Side-chain replacements in a minibinder against GrpE

The starting design is an 86-residue minibinder that lays two helices across a largely hydrophobic, helical surface of GrpE from a Halobacteriovoraceae bacterium. All structures and binding effects described here are computed, not measured.

Target sequence: MENTEETVETVDEKLNSKTDEQAVEAGGAEEAESAEMKDESSEQTDEVAAKKEEKEEETFKEKFYYLAAEMQNLQKRFDREKQNLLKFGNEKILNDMVEILDNFERTLGFIEKDEDEKVKNIVVGIQMIHKLFLETLEKHGLKQIEALGQEFDPNFHEALAQQPAEGKKDMEVILVHQNGYTLNERVIRAAKVVVAKNE

Starting binder: GDEIRAMLKKLYRELIKAFRKVKDLYRQNGGNSEQLRSFLRMLFTALKKIRALIIMAADDDDDGGDDDDIDDLFEDAADDADDFIQ

The predicted pose of the binder on its target:
């Protein structure tokens, strides 16, 4: 009984569109119409069963699409949270590396004034480690911002002070107090500088 | 002198802290991050060099206590390095 026309029609021009047979639609109305033209004693049980199946199929499709949309939203939220966790972890480690670079630079600035030969050898050793850090970090996308001698750029530099500087252009960076860095072309810390103030 | 040695010891302790942080993160990622392994190698190489500089800066007898601490920290890092860095 159920395999009469349902299967024949299911596949449809809409058949192709329907995982299942959508062709049966309003089919209740169409079949009722056909039944009236033929005979009123037609089997109502088949008609009721077809309507119920169509309604359940529509409800299932609606729930399926709703669930799929919820799964997409959940996946997008999960991906966003994953990206935030990666960003936080990477930035924290890179900030630690930058702080180490700051300490190397501070130590070098303090001891390179000493003319003792033993101290000079220590300075060279520290310079080699500093270079190792910069080279290794550069391979992973961290780059030191060029600041000394450049024109002040608020996207890359933070001015701490202005000082008169003979022979320098107005707003030229004349001192780097703390180096700045980019990660994959994004500024993670601006360079802290002193700029020339010329009339 | 003693001032430079103190600066070197501060750098050394900061390297140890960074090494431990990177190691912990490396283990949390299942040991699959080439970037973190590169950082561990860099930090361990720096630890070796700074330790040598601290020894070079020691003219006098010394402060065995501070040196003992540095040696203990190095041995811990070296054991970890055998596991991760090769």

Binder helix 1 runs from the target's Ile122 past Phe104 to Ile93, and binder Lys21 forms a salt bridge with target Asp96. Helix 2 returns from the target's His140 past Phe133 to Gly125. Below, residues numbered under 60 are the binder's and those above 80 are the target's. Each mutant is compared with the parent, the best design so far.

1. Is predicted binding preserved, improved, or reduced following Ile4 to Val and Lys21 to Arg, both in helix 1? Improved, and this mutant becomes the parent. The smaller Val4 keeps target Ile122 but releases Val119. Arg21 retains the Asp96 salt bridge and also lies against Lys92 and Ile93, although the binder's polar links to Lys118 disappear. This mutant alone cannot tell us which replacement helps.

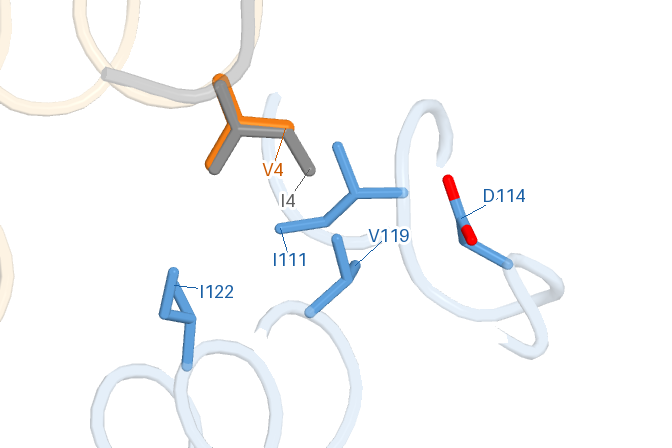
Ile4 to Val near target Ile111, Val119 and Ile122, with the old side chain gray, the new one orange and target residues blue. Dashes in these pictures mark polar contacts in a single prediction; the text goes by what most predictions agree on, which may be fewer bonds.

2. Would Leu8 to Arg in helix 1, with Phe39 to Tyr in helix 2, be expected to mature affinity? No, predicted affinity erodes sharply, and the mutant cannot be placed reliably. In the parent, Leu8 meets target Ile122 and Ile126, while Phe39 meets Ile93, Leu137 and His140. A charge or a hydroxyl could be costly to bury in these mostly oily sites.

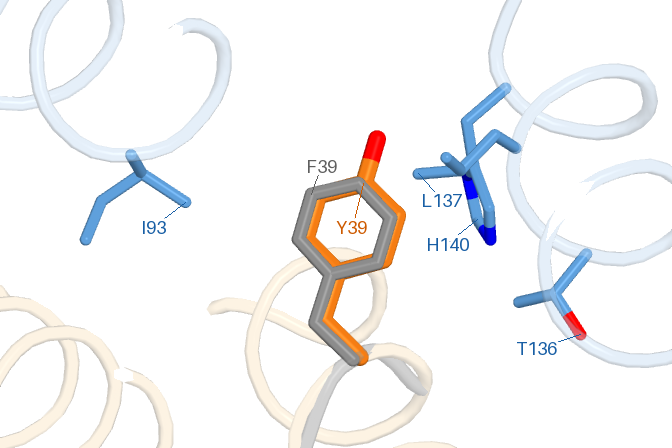
Phe39 to Tyr near target Ile93, Leu137 and His140, with the mutant laid onto the parent's pose.

3. Can you tell whether Leu8 to Phe, with Ala58 to Gln in the loop after helix 2, improves or worsens modelled binding? It worsens it greatly, again leaving the binding mode uncertain. Ala58 has no stable contact to lose, so suspicion falls on the ring at position 8, which may be too bulky beside target Ile122 and Ile126. The replacements are not tested separately.

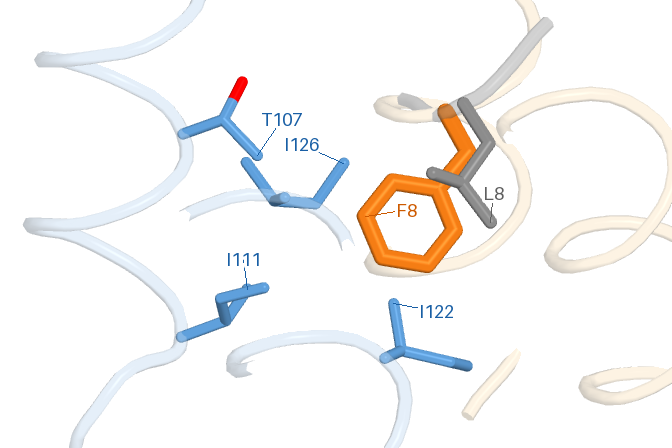
Leu8 to Phe among target Thr107, Ile111, Ile122 and Ile126.

4. Is predicted binding worse or better with Leu53 to Asn in helix 2? Far worse. Leu53 rests against target Ile122 and Gly125. The mutant docks differently, with Asn53 against Ile93 and hydrogen-bonded to Asp96. A polar amide probably cannot stand in for leucine on the original nonpolar patch.

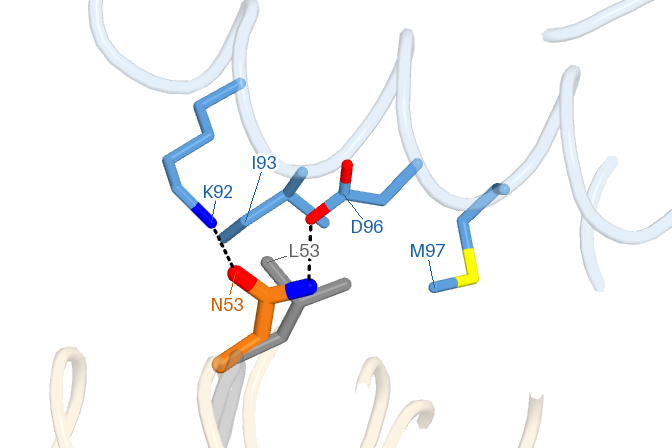
Leu53 to Asn near target Ile93 and Asp96, with the parent laid onto the new pose.

5. Is computed binding preserved, improved, or reduced following Val4 to Met? Greatly reduced. Methionine reaches beyond target Ile122 to Ile111 and Val119, while binder Leu25, far along the helix, loses Asn90. The longer side chain may shift how the helix sits; wider contact need not mean a better fit.

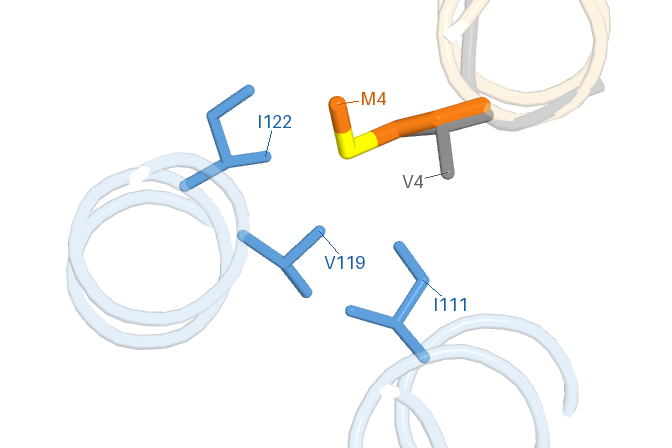
Val4 to Met beside target Ile111, Val119 and Ile122.

6. Would Ala18 to Leu in helix 1, with Met56 to Trp in helix 2, count as affinity-maturing? No, predicted affinity falls. Both original residues only graze the target. Leu18 now presses against Asp96 and Met97, and Trp56 against Lys118, Asn121 and Ile122. Binder Leu25 loses Asn90 and Leu53 loses Ile122, suggesting that the added bulk disturbs existing packing.

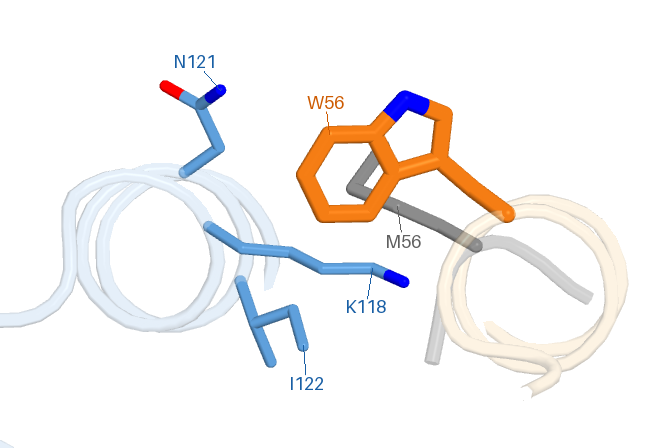
Met56 to Trp beside target Lys118, Asn121 and Ile122.

7. Does Ala18 to Leu, with Ala57 to Asp at the end of helix 2, improve or worsen predicted binding? It worsens it severely, and no dependable placement emerges. Leu18 may crowd target Asp96 and Met97, while Asp57 would bring a charge near hydrophobic Ile122. Since Leu18 is part of a milder loss in mutant 6, the aspartate may add to the damage.

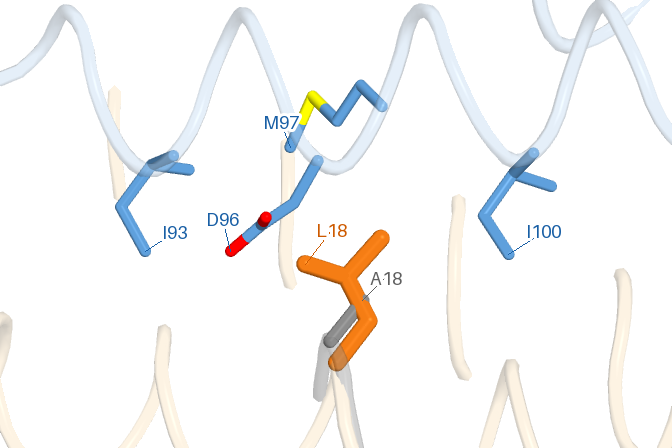
Ala18 to Leu near target Asp96, Met97 and Ile100.

8. Is modelled binding worse or better with Asn29 to Asp in helix 1 and Leu53 to Val? Much worse. Position 29 stays peripheral, brushing target Lys82 instead of Leu86. Val53 keeps Ile122 but no longer reaches Gly125, and helix 1 loses contacts with Ile93 and Thr107. Together with the asparagine result, this hints that position 53 needs both length and hydrophobicity, though Asp29 could contribute.

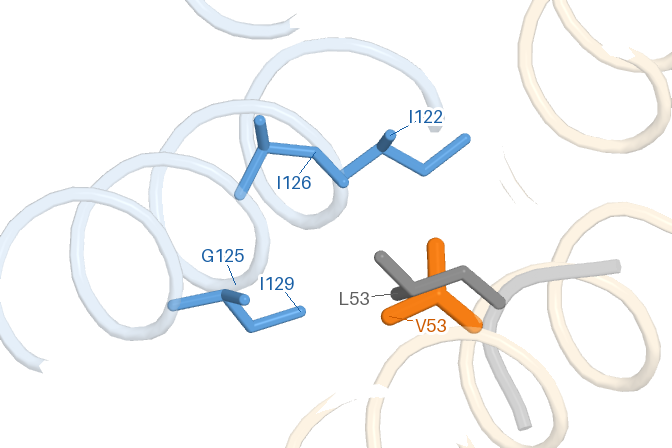
Leu53 to Val near target Ile122, Gly125 and Ile126.

9. Is predicted binding preserved, improved, or reduced following Glu14 to Gly and Val22 to Leu in helix 1? Reduced. Gly14 removes a negative charge close to target Glu99, and Leu22 extends from Ile93 to Met97, both seemingly useful. However, glycine can destabilize a helix, and the larger leucine may displace its neighbours: binder Arg21 loses Ile93 and Leu25 loses Asn90.

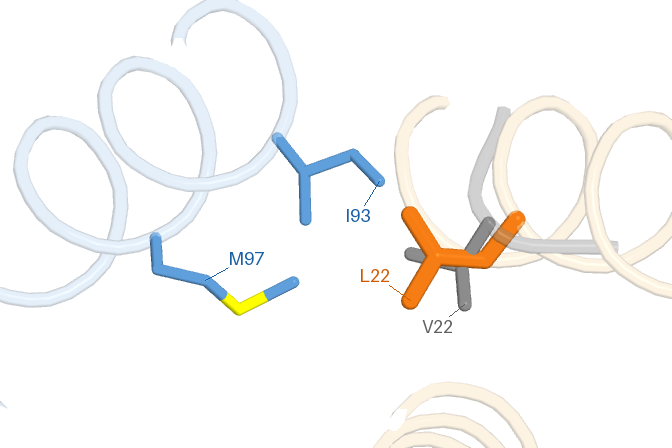
Val22 to Leu beside target Ile93 and Met97.

10. Would Met7 to Phe in helix 1 be expected to mature affinity? No, predicted affinity drops steeply. The ring keeps methionine's partners, target Thr107 and Phe110, and adds Ile111, while binder Leu25 loses Asn90. These contacts hardly explain so large a loss; perhaps the site needs methionine's flexibility.

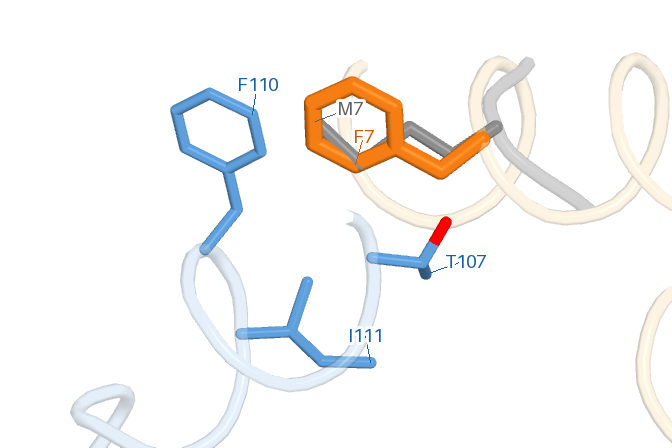
Met7 to Phe against target Thr107, Phe110 and Ile111.

11. Can you tell whether Leu8 to Ile with Ala57 to Phe improves or worsens computed binding? It worsens it. Ile8 still meets target Ile122 and Ile126, and Phe57 covers Lys118 and Ile122, which alanine scarcely reaches. Binder Val4 moves from Ile122 to Ile111, and Arg21 loses Ile93. Either the altered branching or the new ring could be crowding the area around Ile122.

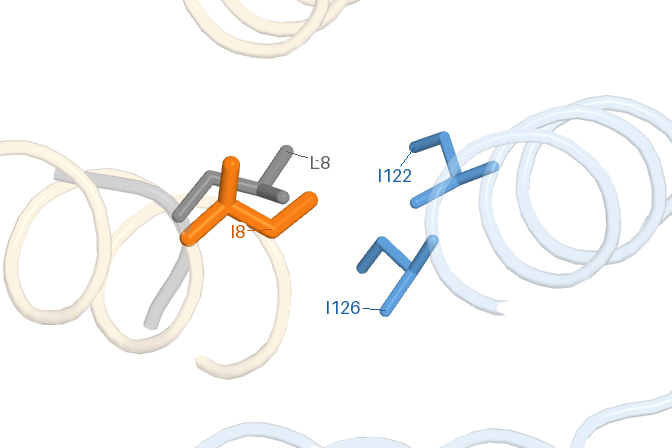
Leu8 to Ile beside target Ile122 and Ile126.

12. Is predicted binding worse or better with Arg21 to Lys? Neither; it is about the same, and the parent stays. Lysine gives up the packing around target Lys92 and Ile93 but keeps the Asp96 salt bridge, so either positive residue seems to serve. This mutant differs from the starting design only by Val4, which points to valine as the main source of the gain in mutant 1.

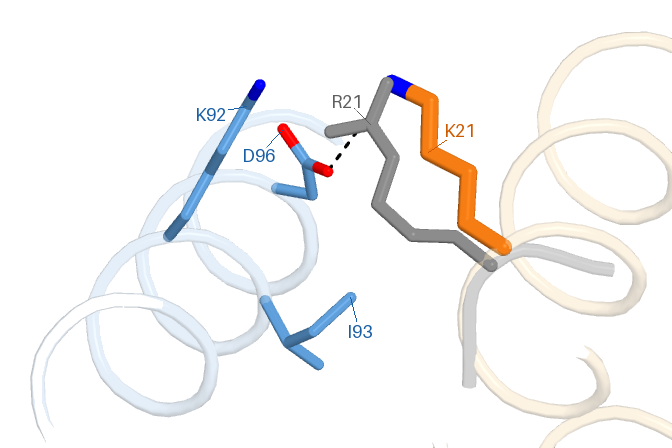
Arg21 to Lys near target Lys92, Ile93 and Asp96.

13. Is modelled binding preserved, improved, or reduced following Arg21 to Ser and Met56 to Ile? Reduced. Ile56 makes firmer contact with target Ile122, but short, neutral Ser21 only skims Ile93 and Asp96. The lost salt bridge is a plausible cause, given that lysine is tolerated, although an effect of Ile56 cannot be excluded.

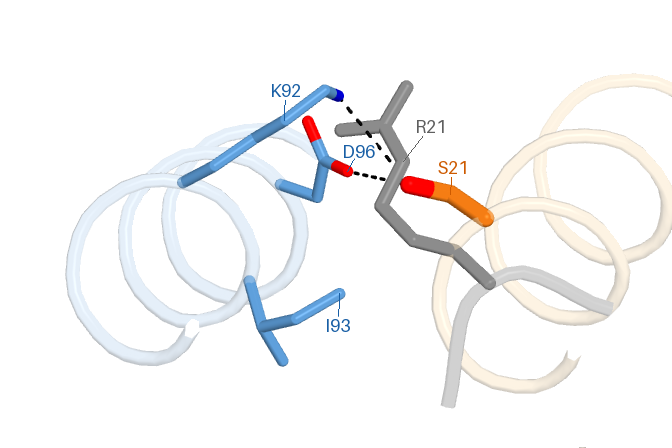
Arg21 to Ser near target Lys92, Ile93 and Asp96.

14. Would Leu11 to Met in helix 1, with Phe39 to Met, count as affinity-maturing? No, predicted affinity erodes badly. Met11 keeps target Phe104 and Thr107 but trades Asn103 for Ile126. Met39 makes only glancing contact with Ile93, Leu94 and Leu137, and loses His140. Removing the broad aromatic ring likely leaves this site underfilled, though both replacements may matter.

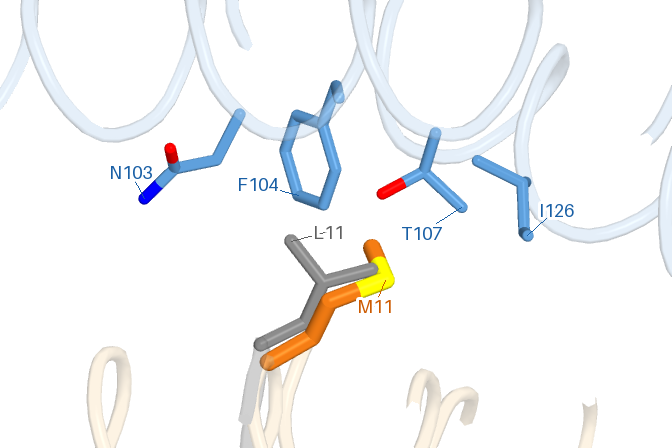
Leu11 to Met among target Asn103, Phe104, Thr107 and Ile126.

15. Does Ala46 to Gly in helix 2 improve or worsen predicted binding? It improves it, and this mutant becomes the parent. Alanine's methyl group rests on target Phe133, whereas glycine only skirts Phe133 and Ile129. Binder Met42 gains Met97, Ile50 gains Phe104 and Val4 gains Ile111, while Met42 releases Leu132 and Leu53 releases Ile122. Removing the methyl may let the helix settle more comfortably over Phe133, outweighing glycine's usual cost in a helix.

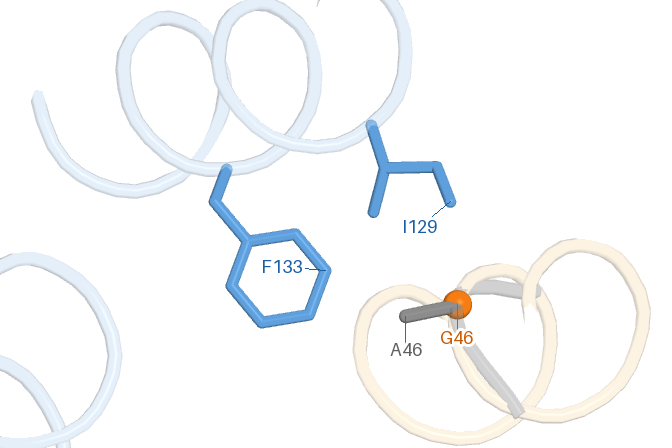
Ala46 to Gly facing target Ile129 and Phe133.

The best design carries Ile4 to Val, Lys21 to Arg and Ala46 to Gly. It is predicted to bind far better than the starting design, and its interface is modelled with confidence.

Final binder: GDEVRAMLKKLYRELIKAFRRVKDLYRQNGGNSEQLRSFLRMLFTGLKKIRALIIMAADDDDDGGDDDDIDDLFEDAADDADDFIQ

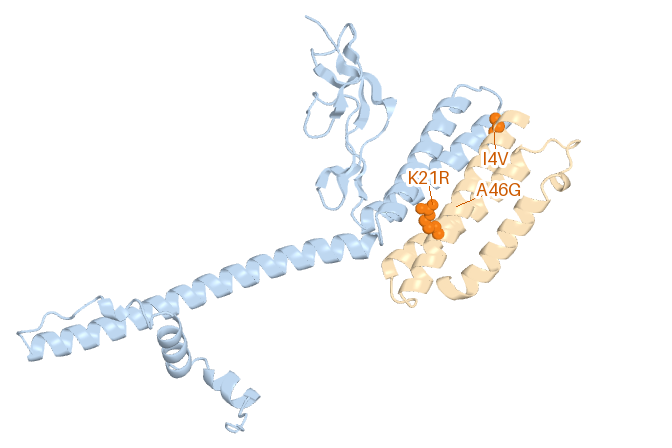
The final complex, with the target pale blue, the binder pale orange and the side chains changed from the start as orange spheres.

For this target, the predictions favor a closely fitted hydrophobic face. On binder helix 1, that means a small valine at 4 and flexible Met7 near target Ile111 and Phe110, with Leu8, Leu11 and Leu15 covering Ile122, Ile126, Phe104 and Ile100. Position 21 suits arginine or lysine opposite Asp96. On helix 2, Phe39 and Met42 cover the patch around Met97 and Leu137, glycine at 46 leaves room for Phe133, and Leu53 lies over Gly125. The evidence for positions 8, 11 and 39, and for needing a charge at 21, comes from paired replacements, while Leu15 and Met42 are never varied.

The predictions disfavor larger side chains at 4 and 7 and a polar one at 53. Less certainly, they also disfavor polar groups at 8 and 39, shortening 53, and extra bulk at 18, 22, 56 and 57.